# Fitting a helical minibinder to Enterococcus beta-galactosidase subunit beta

This site on the beta subunit of Enterococcus beta-galactosidase mixes acidic and polar side chains with aromatic rings and small hydrophobic patches. A binder has to cover the nonpolar surface while compensating polar groups for the water they lose. The starting design, an 87-residue minibinder, meets the site mainly through its second helix.

Target sequence: MIYDTFENVQKYLGIHPNLDRAIAFIQQTDLKQLPLGVTEIEGQEVYVNIMEANLNPADAIQFEYHKKYVDIQFDLIGEEQVAIGFIEKSETNHYEEKSDFGTIECEKEIIVPLGENRFIICFTEEKHKPGIQSDQHHFVKKGVIKVRTKP

Starting binder sequence: NKEKKEEIRRKMQALSAIIIEAIKKTDDKEIRKELKKLYFKLRALEGYFVMKAAHDSDDDDDEVEEELEEIFKEIFEIAKELIEAVQ

Modelled complex:
């Protein structure tokens, strides 16, 4: 899992070819000008979804993970909190292959602010809970770049 | 069909808000668990819809709408259970 500012995004080149495509897109594009919905970067291998979302209490939402796609998550307006999950409760695991979407409960967490100048890269199997509210922020405009690294 | 895809996005947003509000307001642990299962289904469906939006195929849009209708029906049944439990 990588948590950094956009100024440092070039430091993460060389991990995977599709991740390099996503980083190049970030460097060459004003992300704030992207339309709501899906924009293709490299077909189904690399794409970005721009959305508006209400933020929620941490206990109302679940830790999620993916097996095929890496997430690059960032905020365009506002600041969500993201929990990083550890010590999974395996009996609570649910995963749907068709959507590459899983949820699981975690016993431990670290909470970090995202906001407009930061990104988080969640690799496959890494448990994360985005969309958490704070006293100051209840709404975001955000993006998620999906980066396929597994068949 | 862009108009149909936008309608699906609006339905997903509305259902997401409904489920989350119910989770926040429900004190019953078993009902919250059922609502969280519905929220998982909706989030998984969103992931599928977003992943397929890069395809120029409308066949999956009908499937997504059917699943949204099922999620809505399940919310309604849970609401009826909550009303009956109070009576």
């Amino acid at each position: 899992m990588i948590y950094d500012t956009f100024e440092n995004v070039q430091k993460y080149l060389g991990i995977h070819p599709n991740l390099d495509r996503a980083i190049a897109f970030i460097q060459q594009t004003d992300l704030k000008q992207l339309p709501l919905g899906v924009t293709e970067i490299e077909g189904q291998e690399v794409y970005v979804n721009i959305m508006e979302a209400n933020l929620n209490p941490a206990d109302a939402i679940q830790f999620e993970y993916h097996k095929k796609y890496v997430d690059i998550q960032f905020d365009l307006i506002g600041e969500e909190q993201v929990a990083i999950g550890f010590i999974e409760k395996s009996e609570t695991n649910h995963y749907e292959e068709k959507s590459d979407f899983g949820t699981i409960e975690c016993e431990k967490e670290i909470i970090v602010p995202l906001g407009e100048n930061r990104f988080i890269i969640c690799f496959t199997e890494e448990k994360h809970k985005p969309g958490i509210q704070s006293d100051q922020h209840h709404f975001v405009k955000k993006g998620v770049i999906k980066v396929r690294t597994k068949p | 069909n862009k108009e149909k895809k936008e309608e699906i996005r609006r339905k997903m947003q509305a259902l997401s808000a409904i489920i989350i509000e119910a989770i926040k307001k429900t004190d019953d642990k078993e009902i919250r668990k059922e609502l969280k299962k519905l929220y998982f289904k909706l989030r998984a469906l969103e992931g599928y819809f977003v992943m397929k939006a890069a395809h120029d195929s409308d066949d999956d849009d009908d499937e997504v709408e059917e699943e949204l209708e099922e999620i809505f029906k399940e919310i309604f049944e849970i609401a009826k259970e909550l009303i009956e439990a109070v009576q």

Nothing here is measured in the laboratory: all structures and effects on binding are computed predictions. Each round makes one or more swaps in the reference, the best binder so far, and is compared with it.

## Round 1: Y48R/V50T

The double swap Y48R/V50T ranks higher than the starting design and becomes the reference. On helix 2, binder Arg48 lies against target Lys98 and Ser99 as the tyrosine did, although it brings a positive charge near the lysine. Binder Thr50 keeps the valine's contacts with target Tyr47 and Asn49 but loses Val38. These contacts do not explain the gain, and neither swap can be credited alone.

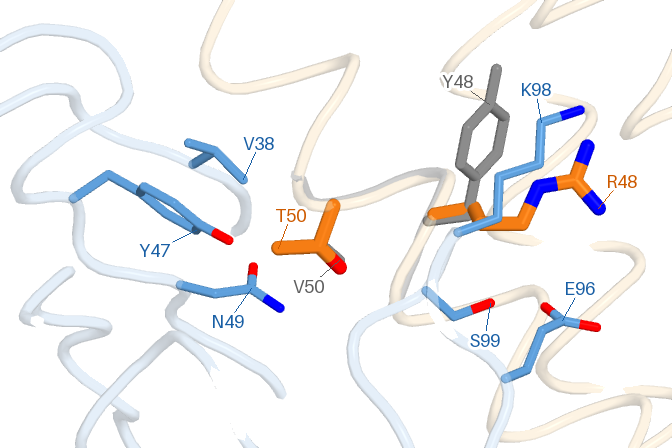
Y48R/V50T near target Val38, Tyr47, Asn49, Lys98 and Ser99, with old side chains gray, new ones orange and target residues blue. Throughout, dashed lines are the polar contacts of just the one model drawn; some don't hold up in repeat predictions, and the text doesn't count them.

## Round 2: Y39Q

Y39Q is predicted to be beneficial and is carried forward. Binder Tyr39, on helix 2, rests against target Ile61. Glutamine gives up that contact and hydrogen-bonds to target Gln62 and the backbone of Ala60. An amide can both donate and accept hydrogen bonds, which probably suits this polar stretch better than a bulky ring does.

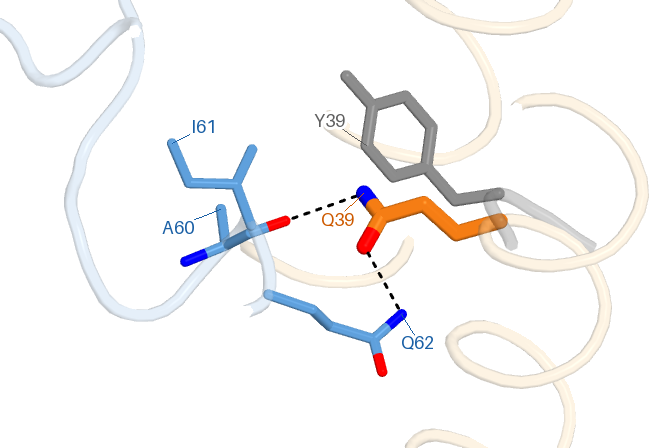
Y39Q beside target Ala60, Ile61 and Gln62.

## Round 3: K36F/Q39R/F40Y/I75L

With K36F/Q39R/F40Y/I75L the ranking is about unchanged, so the reference stays. Binder Phe36 adds packing against target Ala60 and Ile61, and binder Tyr40 hydrogen-bonds to the backbone of target Tyr95 and Glu96. Binder Arg39, however, loses the bond to target Ala60, while Leu75 on helix 3 makes no lasting contact. Gains and losses may cancel.

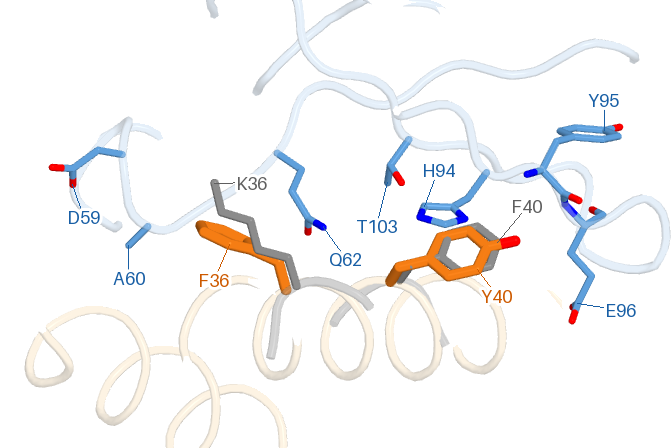
F40Y and K36F with target Ala60, Gln62, His94, Tyr95, Glu96 and Thr103.

## Round 4: K2R/G47S/K52E/H55E

K2R/G47S/K52E/H55E ranks higher, and all four swaps enter the reference. Where binder Gly47 only grazes target Ser99, serine hydrogen-bonds to that residue's backbone and fits against it and Phe101. Binder Arg2 has no stable partner, binder Glu52 brushes target Gln44, and binder Glu55 touches Gln44 without the histidine's hydrogen bond.

Elsewhere, binder Gln13 gains a bond to the backbone of target Glu52, and binder Ala44 engages target Ser99 and Phe101. The serine is a plausible contributor, but its effect is not isolated.

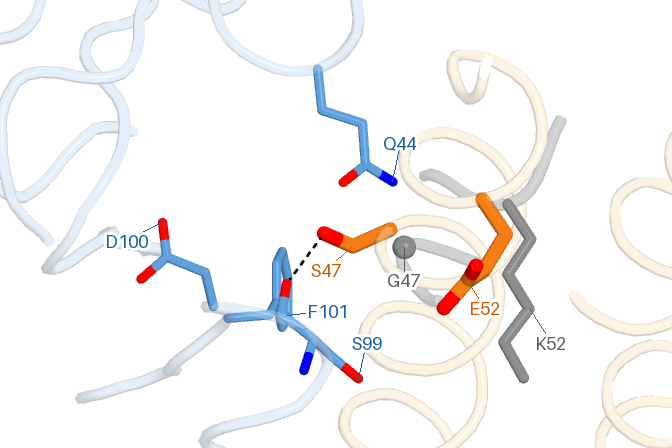
G47S and K52E with target Gln44, Ser99, Asp100 and Phe101.

## Round 5: E6V/K36F

E6V/K36F is predicted to be neutral and is not kept. On helix 1, binder Val6 reaches target Leu36, and binder Arg10 gains a salt bridge with target Glu52. Binder Phe36 spreads over target Ala60, Ile61 and Gln62, but binder Gln39 loses its hydrogen bonds there, which may offset the added contacts.

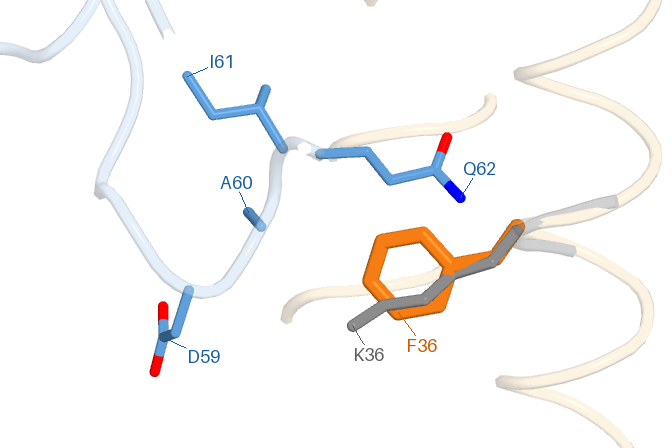
K36F beside target Asp59, Ala60, Ile61 and Gln62.

## Round 6: Q39N/F40N/S47M/A54M

The combination Q39N/F40N/S47M/A54M ranks lower and is dropped. Binder Asn39, one carbon shorter than glutamine, no longer reaches its partners. Binder Asn40 hydrogen-bonds to target Gln62 and Thr103 but gives up the ring's packing against His94, Tyr95, Phe101 and Gly102. Binder Met47 cannot make the serine's bond to target Ser99. Together these losses seem to outweigh the wider reach of binder Met54, which adds target Val38, Glu40 and Gln44.

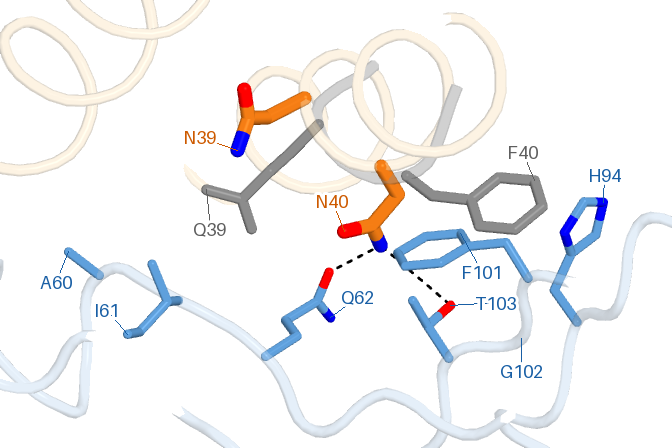
F40N and Q39N with target Ala60, Gln62, His94, Phe101 and Thr103.

## Round 7: I20V

I20V ranks about level with the reference, which is retained. Shortening binder Ile20 on helix 1 preserves its contact with target Asn56 and removes the one with Ile61. That second contact appears to contribute little by itself.

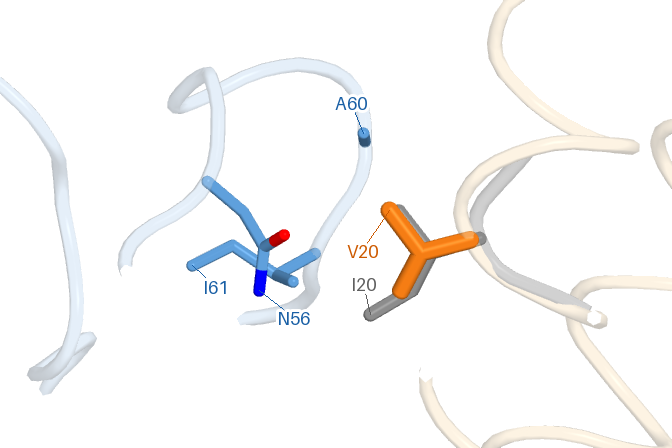
I20V near target Asn56, Ala60 and Ile61.

## Round 8: M51R

The prediction for M51R is neutral, so methionine stays. Binder Met51 bonds to target Gln44 through its own backbone. Arginine keeps that bond, lies along target Gln44, Tyr47 and Tyr69, and hydrogen-bonds to the backbone of Lys98. The cost of immobilizing and dehydrating a long, charged side chain may absorb the benefit.

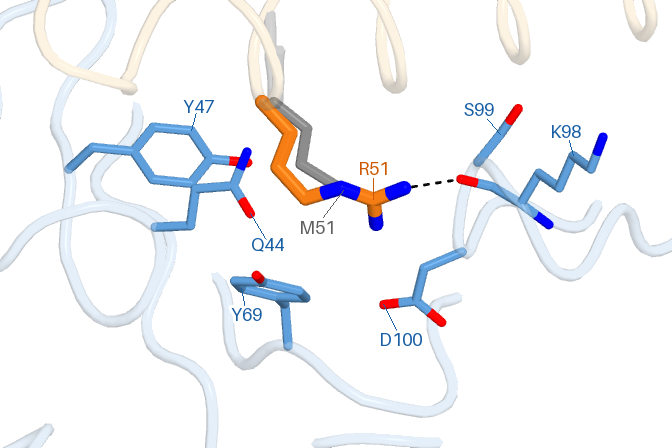
M51R with target Gln44, Tyr47, Tyr69 and Lys98.

## Round 9: R43I

R43I is predicted to be deleterious and is rejected. Binder Arg43, midway along helix 2, forms a salt bridge with target Glu64 and leans on Phe101. Isoleucine still touches the ring but cannot pair with the acid, and neighboring binder Ala44 loses its contacts with target Glu96 and Ser99. This single swap suggests that the charge pair matters and that hydrophobic contact cannot replace it.

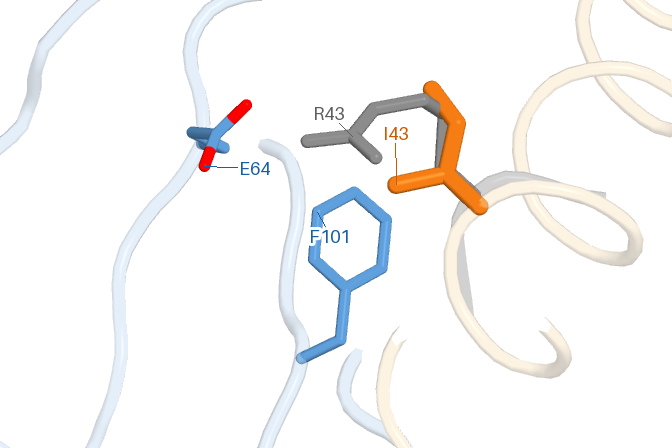
R43I beside target Glu64 and Phe101.

## Round 10: K36F

On its own, K36F leaves the ranking essentially unchanged and is not adopted. Like the lysine, binder Phe36 touches target Gln62 and bonds to it through the binder backbone. The ring also covers target Ala60 and Ile61, but extra nonpolar contact here seems to earn little, in keeping with rounds 3 and 5.

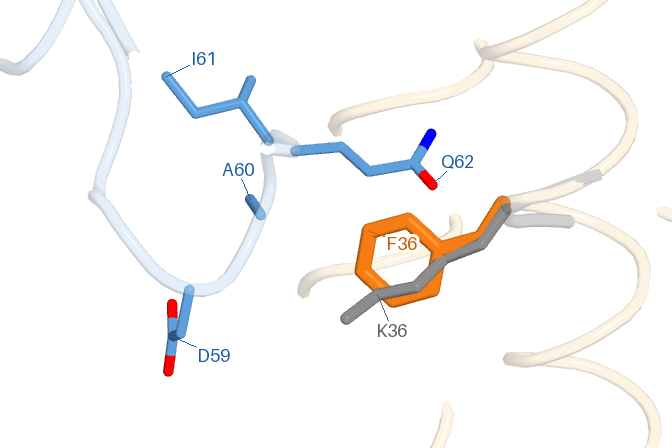
K36F with target Asp59, Ala60, Ile61 and Gln62.

## Round 11: Q39H/F40S/R43E/A44S

Q39H/F40S/R43E/A44S ranks lower, leaving the reference in place. Binder His39 loses the glutamine's hydrogen bonds, and binder Ser40 trades broad aromatic packing for a bond to target Gln62. Binder Glu43 faces target Glu64 with a like charge where there was a salt bridge. New bonds from binder Ser44 to target Glu96 and Ser99 apparently cannot compensate, though the swaps' separate effects are unknown.

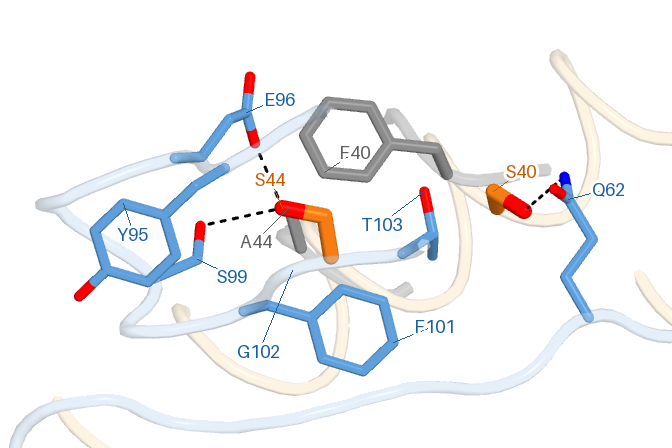
F40S and A44S with target Gln62, Glu96, Ser99, Phe101 and Thr103.

## Round 12: K36A/K37F

The pair K36A/K37F is predicted to be neutral and is set aside. Binder Ala36 loses the lysine's packing against target Gln62 but keeps the backbone hydrogen bond, which needs no long side chain. Binder Phe37 settles against target His94, which the lysine only skims. A salt bridge also appears between binder Lys41 and target Glu96, while binder Gln39 loses its bond to target Gln62, perhaps an even exchange.

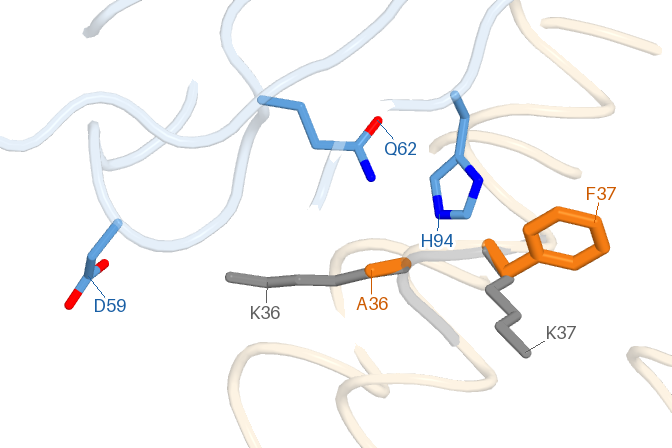
K36A/K37F near target Asp59, Gln62 and His94.

## Round 13: V64F

V64F ranks about the same as the reference and is not carried forward. Binder position 64 lies on helix 3, where neither valine nor phenylalanine holds a contact with the target. That probably explains why the added bulk makes little difference.

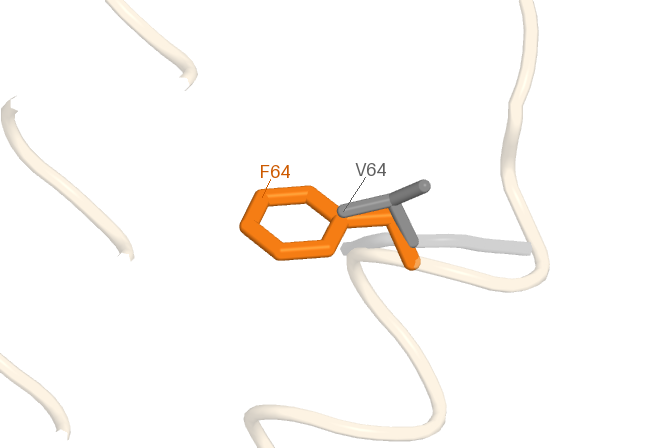
V64F, with no target residue close enough to be drawn.

## Round 14: Q13E/A44R

Q13E/A44R is predicted to be strongly deleterious and is discarded. Binder Glu13 lacks the amide donor of glutamine and loses the bond to the backbone of target Glu52. Binder Arg44 gains a salt bridge with target Glu96 but loses the alanine's backbone bond to Ser99. Binder Phe40 also slips off target Tyr95. Arginine may be too large for this close approach of the helix, although either swap could be responsible.

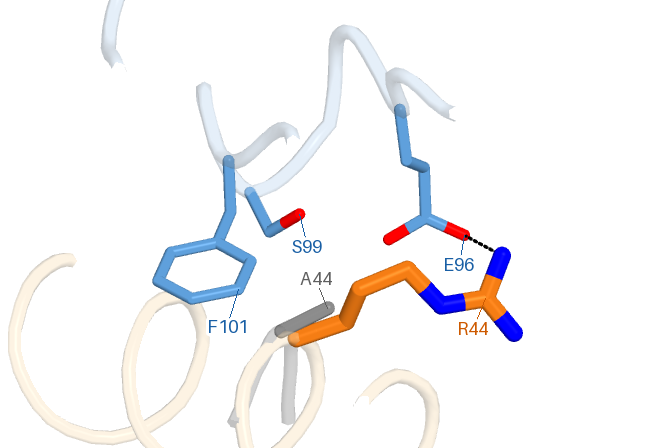
A44R beside target Glu96, Ser99 and Phe101.

## Round 15: A17N

A17N has a neutral predicted effect, and the reference stands. Binder Ala17 on helix 1 has no regular partner, and asparagine only just reaches target Asn54. So glancing a contact probably offers little over contact with water.

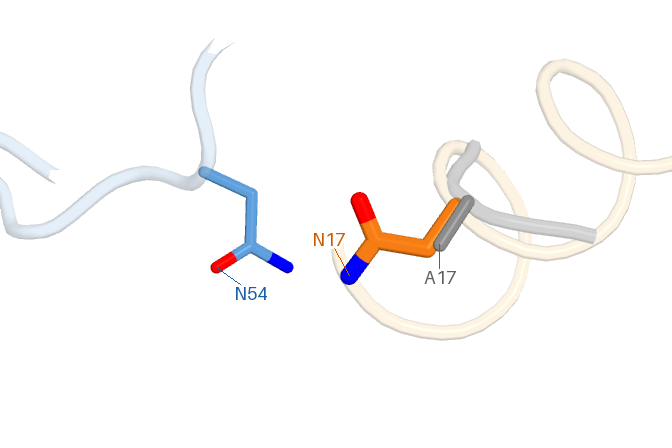
A17N near target Asn54.

## Round 16: R9K/I20A/K36R/F40Y

R9K/I20A/K36R/F40Y ranks far lower and is not kept. Binder Lys9 retains only part of the arginine's faint contact, and binder Ala20 loses target Ile61. Binder Arg36 adds a bond to the backbone of target Asp59. Binder Tyr40 bonds to the backbone of target Glu96 but no longer packs against Tyr95 or Gly102.

Tyrosine at 40 and the loss of the Ile61 contact each occur in neutral designs (rounds 3 and 7), so the contacts do not readily explain so large a drop. The deeper truncation at position 20, or the combination of swaps, may be the cause.

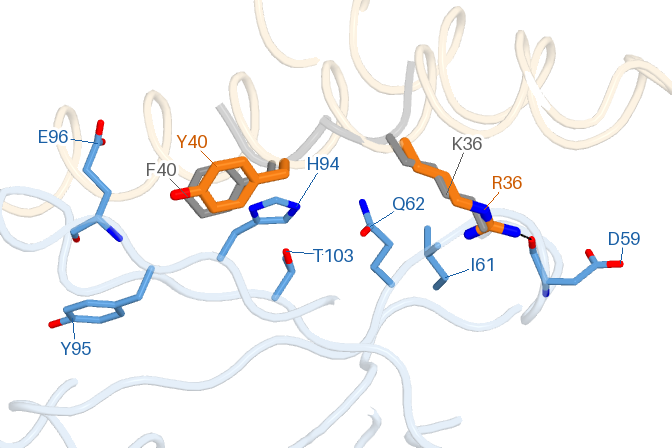
F40Y and K36R with target Asp59, Gln62, His94, Tyr95, Glu96 and Thr103.

## What this target wants from a binder

The best design is the reference from round 4. It carries K2R/Y39Q/G47S/Y48R/V50T/K52E/H55E and ranks far higher than the start, with a confidently predicted interface.

Final binder sequence: NREKKEEIRRKMQALSAIIIEAIKKTDDKEIRKELKKLQFKLRALESRFTMEAAEDSDDDDDEVEEELEEIFKEIFEIAKELIEAVQ

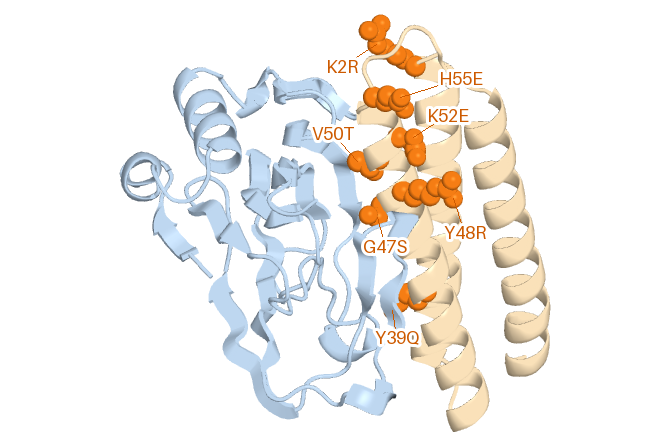
The whole final complex, with the target pale blue, the binder pale orange and side chains that differ from the start as orange spheres.

The predictions favor an interface carried by helix 2. Single swaps give the clearest support to binder Gln39, whose amide reaches target Gln62 and the Ala60 backbone, and to binder Arg43, which pairs with target Glu64. Combined swaps suggest, less firmly, phenylalanine at binder position 40 over target His94 and Phe101, a small residue at 44, and serine at 47 to bond with the backbone of target Ser99. Binder Arg48 and Thr50 are favored as a pair, for reasons the contacts leave open.

The predictions argue against removing the positive charge at binder position 43. They also disfavor combinations that put a small polar residue at 40, or a bulky one at 44 alongside an acid at 13. Extra contacts from positions 36, 37 and 51 bring no predicted gain, so the modelled preference is for well-matched chemistry along the middle of helix 2 over a larger footprint.